Student: What surface of the target does the binder cover?

Tutor: The target is a T9SS type A sorting domain-containing protein from Bacteroidota. The binder, an antibody Fv, covers several strands and neighbouring loops, with an acidic patch and a few basic residues. All structures and outcomes here are computed predictions, untested by experiment.

Student: Here are the sequences, numbered sequentially along each chain.

Target: MPDTEDALNAFLGNGLFLVNLPKYFFDEELQFNLVNVAGERIWQNESVGQPSMIFEMGQIPTGFYILTVSSGKLKRSTLVLSNQGY

Starting design: VH: QVQLVQSGAEVAKPGTSVKLSCKASGYQNPFFITQWVKQRPGQGLEWIGTIRPRSMRAGYAQKFQGKATLTADKSSKTVYMHLSSLASEDSAVYYCARATNEANPLKLYWGQGTSVTVSS VL: DIVMTQSHLSMSTSLGDPVSITCKASQDLDDRLAWYQQKPGQSPRRLIYSYDGPDIGVPDRFTGSGAGTDFTFTISSVQAEDLAVYYCQQDGPYYKTFGGGTKLEIK

Structure prediction before any mutation:
């Protein structure tokens, strides 16, 4: 339970990308990269880290993606499911 | 409308100090990251340092350690840069720039610059 | 210490021609490279973030490319309003470094 609360996780659906950041990314200049399973970058961004972030992304095909968030040499990645459902 | 407004021009004697300010106005989250940049007449841009006002954590280029000190005032949405032991090489225009999350990627707002002249 | 080198102090070109400005870093930047434009008498303006990402509202003629330590900024068709000095910047989250600048002159 504590590890989940301080972990990078994200949800992608309905044109929105929701990202929850661990505390060490708060107030940091962050780079975001989202790649598909073939390794192709489909989205990138730059933002100052906040606990929960929402990005508009447009339509993304259903499937798995890898989000990488970095602050200098500190990088964290998570698997992201794009779900068109509901 | 967001604006970064920097304090007015300074003329100072060698060996003294000056405190420059950079204030955000309009609708903004008050404590996004602010950086300071120096530009001497006819010269290029030099990064001085960056402050994170929420944590008050600042980082400096090695050249400006001991020369520049960045502070912030949360209530007035103002960031300050103190320059100590002024010398002729400190004569320059000083810019502040503030990063905000209002756009993707983050949006940089630049102040108009403050001229500092160290008279010999 | 990361040193950013722009080997050309100035470059001349004609309206409508492409131009490329180069920047070399003393070590790998891990994609943390930005390009800035400064027109005479104005504050700097970022055009490119993360070496190849266009900043908001930046015209399509401005592009960035590169890898590792070697980076290129390209204007595909130079226009009169592109008269400026162009700076690369190592844009790390804690420490940043500008290159020396390259002045674009239009004949």
């Amino acid at each position: 339970m504590p590890d989940t609360e301080d972990a990078l996780n994200a949800f992608l659906g309905n044109g929105l990308f929701l990202v929850n950041l661990p505390k060490y990314f708060f107030d940091e200049e962050l780079q975001f990269n989202l790649v598909n399973v073939a390794g192709e970058r489909i989205w990138q961004n730059e933002s100052v880290g906040q606990p929960s972030m929402i990005f508009e992304m447009g339509q993304i095909p259903t499937g798995f993606y890898i989000l990488t968030v970095s602050s200098g040499k500190l990088k964290r990645s998570t698997l992201v499911l794009s779900n068109q459902g509901y | 409308q967001v604006q970064l407004v920097q304090s007015g021009a300074e003329v100072a004697k060698p060996g003294t100090s000056v405190k420059l300010s950079c204030k955000a106005s309009g609708y903004q989250n008050p404590f996004f990251i602010t950086q300071w940049v120096k530009q001497r007449p006819g010269q290029g841009l030099e990064w001085i340092g960056t402050i994170r006002p929420r944590s008050m954590r600042a980082g400096y280029a090695q050249k400006f350690q001991g020369k520049a000190t960045l502070t912030a005032d949360k209530s007035s949405k103002t960031v300050y840069m103190h320059l100590s032991s002024l010398a002729s090489e400190d004569s320059a225009v000083y810019y502040c720039a503030r990063a905000t999350n209002e756009a993707n990627p983050l949006k940089l707002y630049w102040g108009q610059g403050t001229s500092v002249t160290v008279s010999s | 210490d990361i040193v950013m080198t722009q080997s050309h102090l100035s470059m001349s070109t004609s309206l409508g021609d492409p131009v490329s400005i180069t920047c070399k870093a003393s070590q790998d930047l891990d994609d943390r490279l930005a390009w800035y434009q400064q027109k005479p008498g104005q504050s700097p303006r970022r055009l490119i973030y993360s070496y190849d990402g266009p900043d908001i509202g930046v015209p399509d003629r401005f592009t960035g490319s590169g890898a590792g330590t070697d980076f290129t900024f390209t204007i595909s068709s130079v226009q009169a309003e592109d008269l400026a000095v162009y700076y690369c910047q190592q844009d790390g989250p804690y420490y940043k470094t500008f290159g020396g600048g390259t002045k674009l002159e239009i004949k």

Round one makes heavy-chain F32Y and N104W. F32 grazes target V48, and N104 hydrogen-bonds to target N45. What happens?

Tutor: The design ranks far worse. Y32 brushes target D27, W104 finds no stable contact, and heavy-chain R52 loses its bond to the D27 backbone. Tryptophan may be too bulky to replace a small polar contact, though the tyrosine could also contribute.

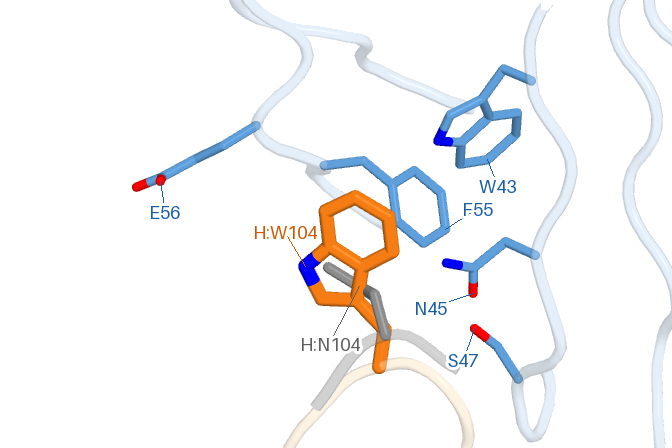
Heavy-chain N104W near target N45 and S47, with the old side chain gray, the new one orange and target residues blue. These views use one predicted model apiece and draw its polar contacts as dashes; the discussion ignores those that don't recur across predictions.

Student: Round two combines heavy-chain F32S with light-chain D55A and G92Y. F32 grazes target V48, G92 grazes target E29, and D55 has no lasting contact.

Tutor: This ranks better and becomes the running best, carrying all three forward. The new residues make little contact, with Y92 just reaching target G72. Heavy-chain R52, however, gains packing on target D27 and a salt bridge to E29, while some contacts with target N45 and E46 fade. The loops may settle differently, but no single mutation can be credited.

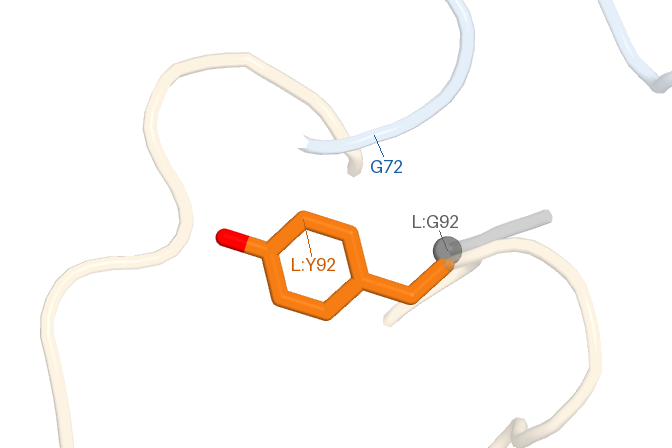
Light-chain G92Y beside target G72.

Student: Round three tries heavy-chain S32L and L106H. S32 skims target V48, and L106 lies against target E46 and S47.

Tutor: It ranks far worse, and the complex cannot be placed with confidence. Polar histidine may fit poorly where leucine lay along the strand, but S32L could share the blame.

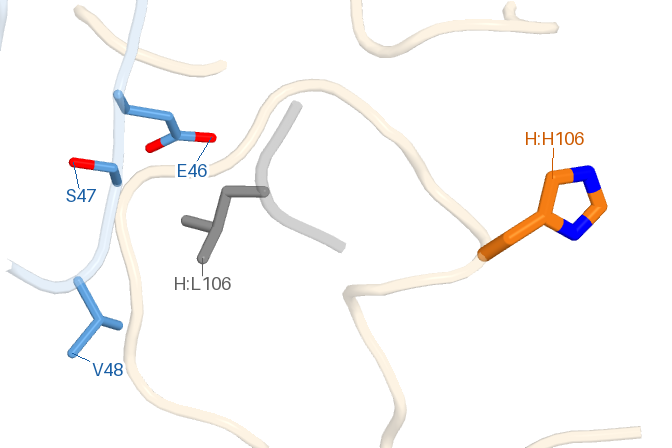
Heavy-chain L106H overlaid on the earlier pose, by target E46, S47 and V48.

Student: What about heavy-chain S32R and P105A in round four? The old residues lightly touch target V48 and N45, respectively.

Tutor: The ranking is about level, so neither is kept. R32 forms a salt bridge with target D27 and packs on V48, while A105 remains marginal. Heavy-chain N29 and F31 lose contact with target Q50, which may cancel the gain.

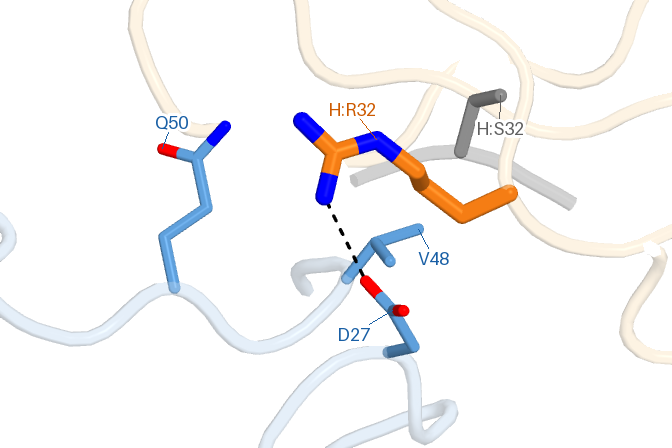
Heavy-chain S32R among target D27, V48 and Q50.

Student: Round five pairs heavy-chain N101K with light-chain G53A. N101 hydrogen-bonds to target Q50 and the V48 backbone, while G53 brushes target Q44.

Tutor: The pair ranks far worse, with no reliable pose. Lysine is longer and cannot accept hydrogen bonds, so it probably cannot mimic the compact amide. G53A's share is unknown.

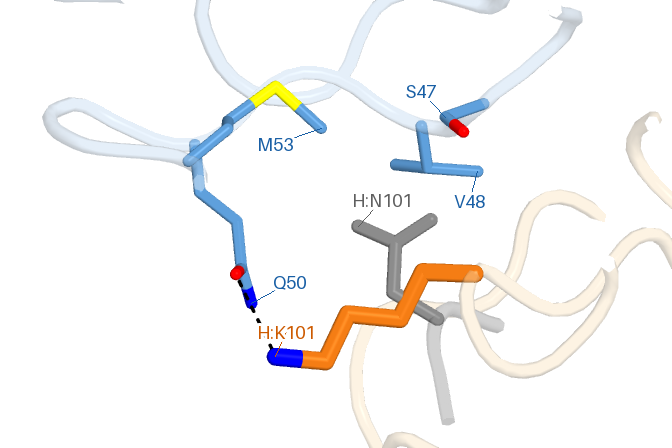
Heavy-chain N101K near target V48 and Q50.

Student: Round six makes heavy-chain F31T and I33E, plus light-chain R32Q. On the target, F31 packs against F26, G49, Q50 and P51, I33 against E29 and V48, and R32 against Q31.

Tutor: This design ranks far worse and has no trustworthy placement. Losing the aromatic ring and putting a glutamate beside acidic target E29 are both plausible causes.

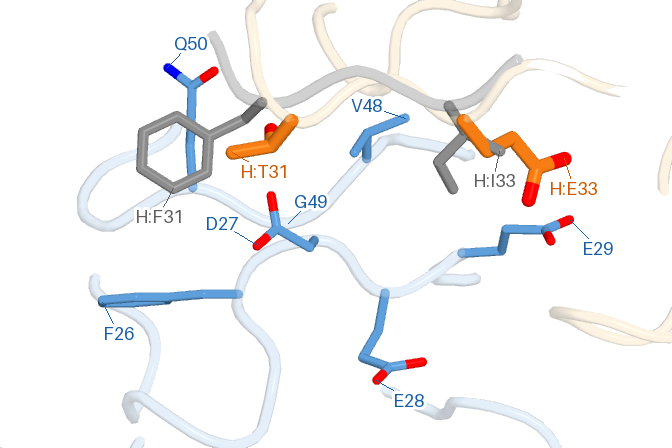
Heavy-chain F31T and I33E overlaid on the earlier pose, near target F26, E29 and V48.

Student: Round seven has heavy-chain F31I, R54D and N101T. F31 and N101 hold the target around Q50, and R54 forms a salt bridge with target D27.

Tutor: Together they rank far worse. I31 loses steady contact, T101 only skims target V48 and Q50, and D54 puts a negative charge beside D27. Lost packing, lost hydrogen bonds and repulsion could each matter.

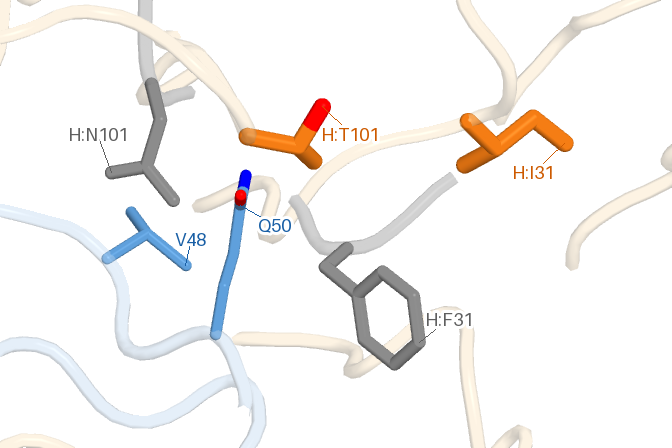
Heavy-chain F31I and N101T near target V48 and Q50, with the old binder overlaid on the new pose.

Student: In round eight, heavy-chain R54N replaces that partner of target D27, and light-chain G53H replaces the glycine near target Q44.

Tutor: It ranks worse. N54 hydrogen-bonds to D27 and H53 to Q44, but light-chain D52 loses its own Q44 bond, and light-chain D30 its salt bridge to target K75. Neutral bonds may not make up for two lost charge pairs.

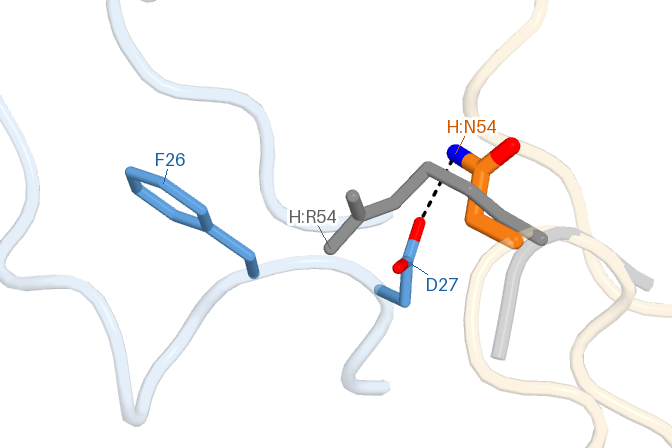
Heavy-chain R54N beside target F26 and D27.

Student: Round nine brings heavy-chain R52L and light-chain D30T. R52 engages target D27 and E29, and D30 pairs with target K75.

Tutor: The result ranks far worse, and the pose becomes uncertain. Both mutations remove a salt bridge, which probably weakens the predicted binding at two separate places.

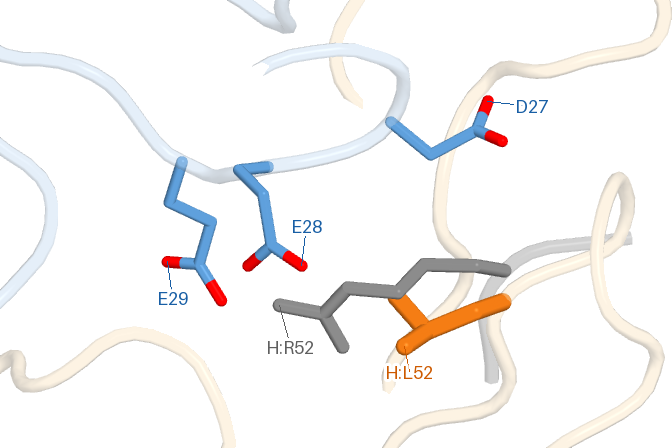
Heavy-chain R52L overlaid on the earlier pose, by target D27, E28 and E29.

Student: How do heavy-chain S55Q and A99F fare in round ten? The old residues only just reach target D27 and V48, respectively.

Tutor: The ranking hardly moves, and the running best stands. Q55 hydrogen-bonds to D27 and F99 packs on target E29, but heavy-chain R57 loses its salt bridge to target E28. This looks like an even trade.

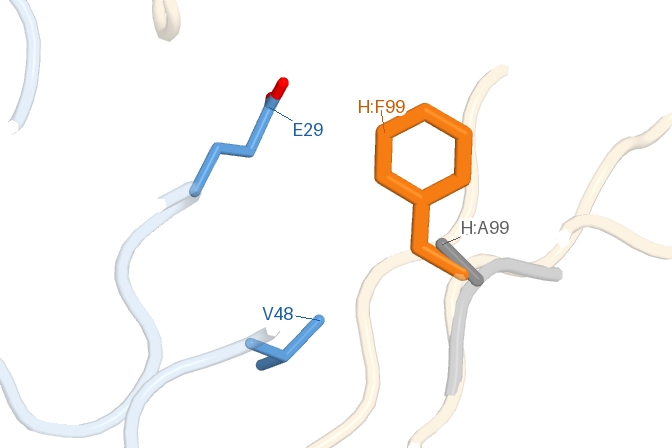
Heavy-chain A99F near target E29 and V48.

Student: Round eleven is heavy-chain F31V with light-chain Y49H. F31 spans target F26 and G49 through P51, and Y49 rests on target E46.

Tutor: That ranks worse. H49 packs on target Q44 and E46, while V31 reaches target V48 and Q50 but misses F26 and P51. Valine seems too small to span the patch, though its effect is not isolated.

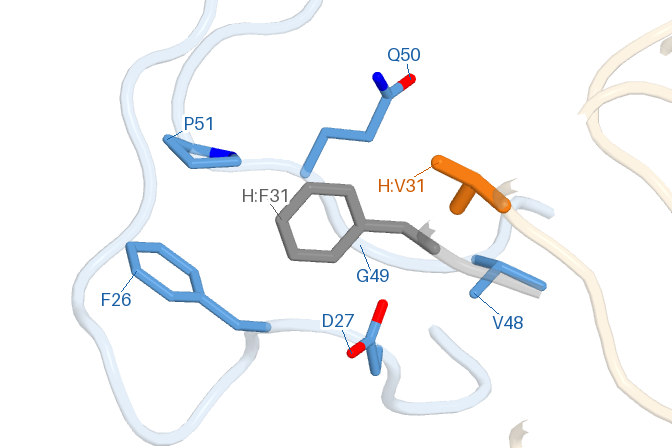
Heavy-chain F31V near target F26, V48, Q50 and P51.

Student: Round twelve makes heavy-chain F31Q with light-chain R32Y and Y92T. F31 covers that same patch, R32 leans on target Q31, and Y92 grazes target G72.

Tutor: These rank far worse, leaving no dependable pose. Flexible, polar glutamine is probably a poor substitute for a flat ring, but either light-chain mutation may also hurt.

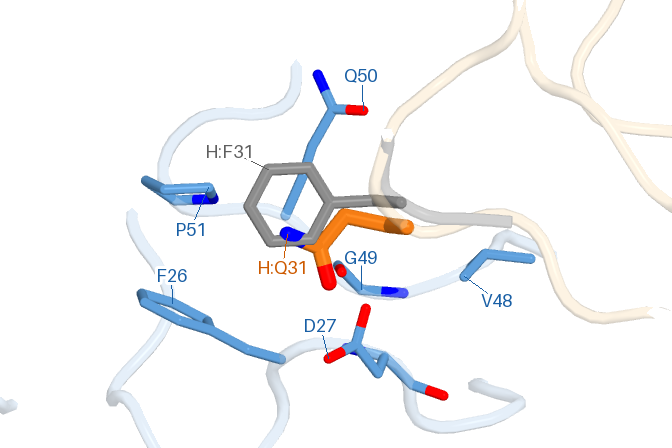
Heavy-chain F31Q overlaid on the earlier pose, near target F26, Q50 and P51.

Student: Round thirteen tries light-chain L29I and K96R. L29 has no steady contact, and K96 forms a salt bridge with target E29.

Tutor: The design ranks better, and both mutations enter the running best. R96 keeps the bridge, and I29 stays off the target. Heavy-chain R52 shifts from target E29 to E28, heavy-chain A99 packs on E29, and the heavy-chain S32 backbone bonds to target D27. Arginine's broad charged group may suit E29, although I29 could help by shaping its loop.

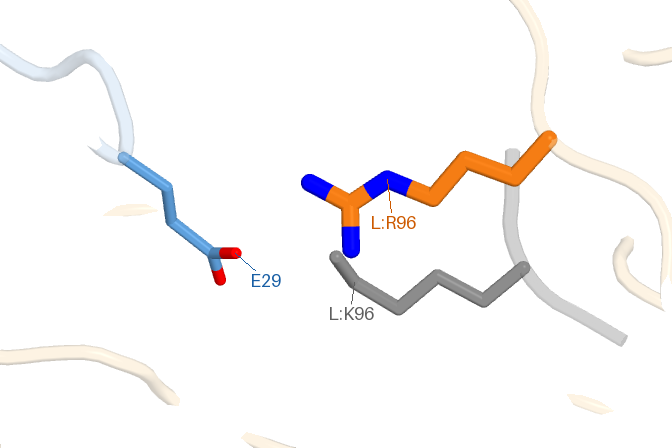
Light-chain K96R beside target E29.

Student: Round fourteen makes heavy-chain Q28T, R52A and N104T. Q28 has no stable contact, R52 pairs with target E28, and N104 now bonds to the target I54 backbone.

Tutor: It ranks worse than the new running best. T28 stays clear, A52 only packs on target D27, and T104 brushes target N45. The shorter side chains give up a salt bridge and a hydrogen bond, which likely explains the drop.

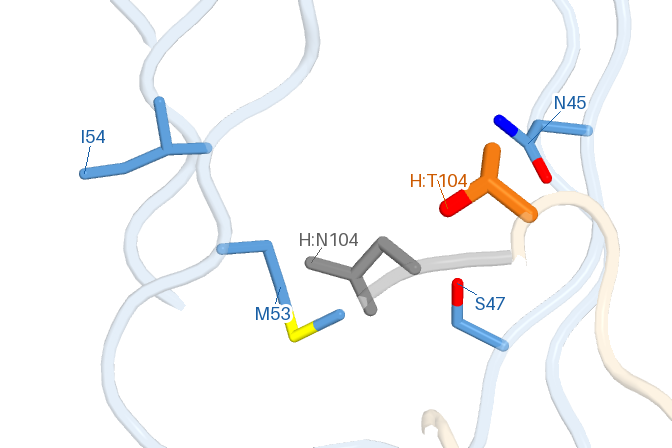
Heavy-chain N104T near target N45 and I54.

Student: Round fifteen has heavy-chain F31N and R54V. F31 packs on target F26, Q50 and P51, and R54 pairs with target D27.

Tutor: The variant ranks far worse, and its pose shifts. N31 makes a backbone bond to target V48 and packs on M53, while V54 grazes Q50. Heavy-chain R52 loses its bridge to target E28. The old pair apparently helps hold the binder in position.

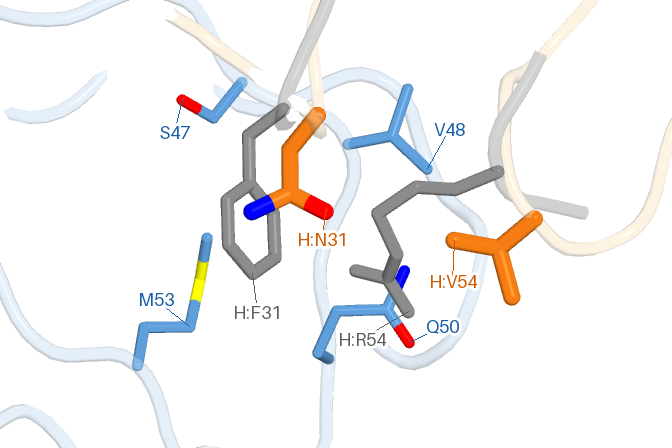
Heavy-chain F31N and R54V near target V48, Q50 and M53, with the old binder overlaid on the new pose.

Student: Round sixteen combines heavy-chain R52P and light-chain Y92D. R52 pairs with target E28, and Y92 now packs on target K73, with a bond between their backbones.

Tutor: This combination ranks far worse. P52 makes no lasting contact, and D92 forms no salt bridge with K73 despite its opposite charge. Proline removes a positive charge and may also distort the loop.

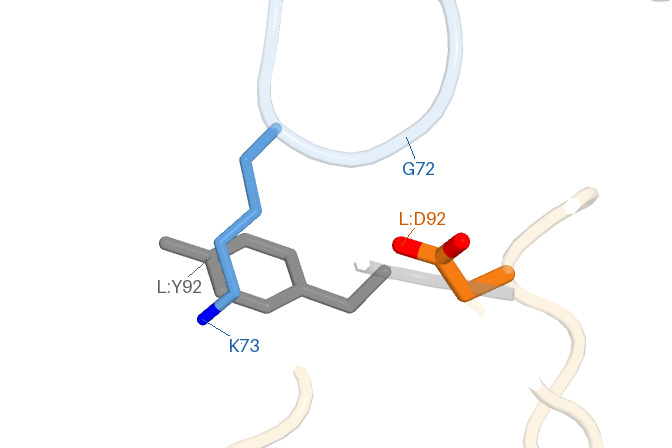
Light-chain Y92D by target G72 and K73.

Student: Round seventeen makes heavy-chain R52K and light-chain S50T. R52 packs on target D27 and E28, pairing with the latter, and S50 hydrogen-bonds to target Q31.

Tutor: They rank worse. K52 keeps the salt bridge but loses the packing on E28, and T50 touches Q31 without the hydrogen bond. Shape seems to matter even when charge and polarity are preserved.

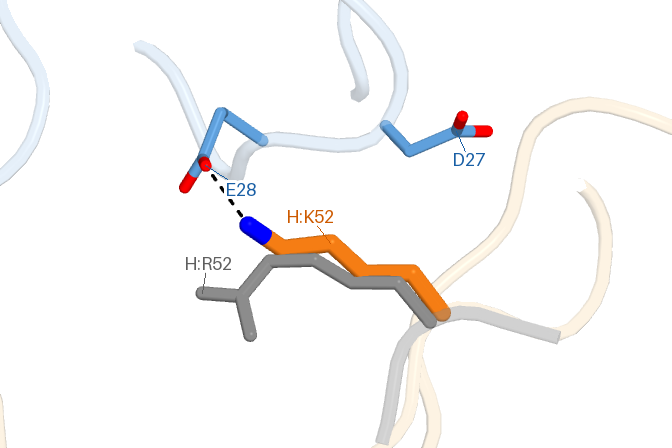
Heavy-chain R52K beside target D27 and E28.

Student: Which design is best overall?

Tutor: The one from round thirteen, carrying heavy-chain F32S and light-chain L29I, D55A, G92Y and K96R. It ranks far better than the start, with a confidently predicted interface.

Final design: VH: QVQLVQSGAEVAKPGTSVKLSCKASGYQNPFSITQWVKQRPGQGLEWIGTIRPRSMRAGYAQKFQGKATLTADKSSKTVYMHLSSLASEDSAVYYCARATNEANPLKLYWGQGTSVTVSS VL: DIVMTQSHLSMSTSLGDPVSITCKASQDIDDRLAWYQQKPGQSPRRLIYSYDGPAIGVPDRFTGSGAGTDFTFTISSVQAEDLAVYYCQQDYPYYRTFGGGTKLEIK

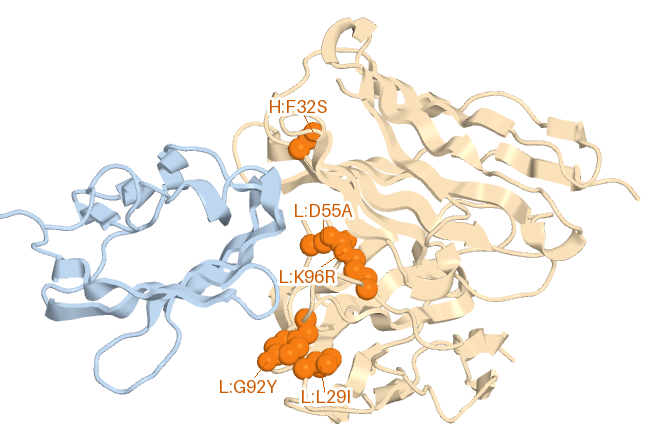
The whole final complex, with the target pale blue, the binder pale orange and side chains that differ from the start as orange spheres.

Student: So what does this target want from a binder?

Tutor: Mutations always come in groups here, so claims about single positions are inferences. The predictions favor arginines facing target D27, E28 and E29, at heavy-chain 52, 54 and 57 and light-chain 46 and 96. They favor aspartates at light-chain 30 and 52, opposite target K75 and R41.

For packing, they favor phenylalanine at heavy-chain 31 over target F26, Q50 and P51, leucine at heavy-chain 106 along target E46 to V48, and tyrosine at light-chain 92 against target K73. Compact polar residues supply hydrogen bonds: heavy-chain N101 to target V48 and Q50, heavy-chain N104 to target I54, and light-chain S50 to target Q31.

The predictions argue against adding acids beside the acidic patch, shrinking heavy-chain F31, replacing heavy-chain R52 or R54, and gaining new contacts at the expense of existing salt bridges.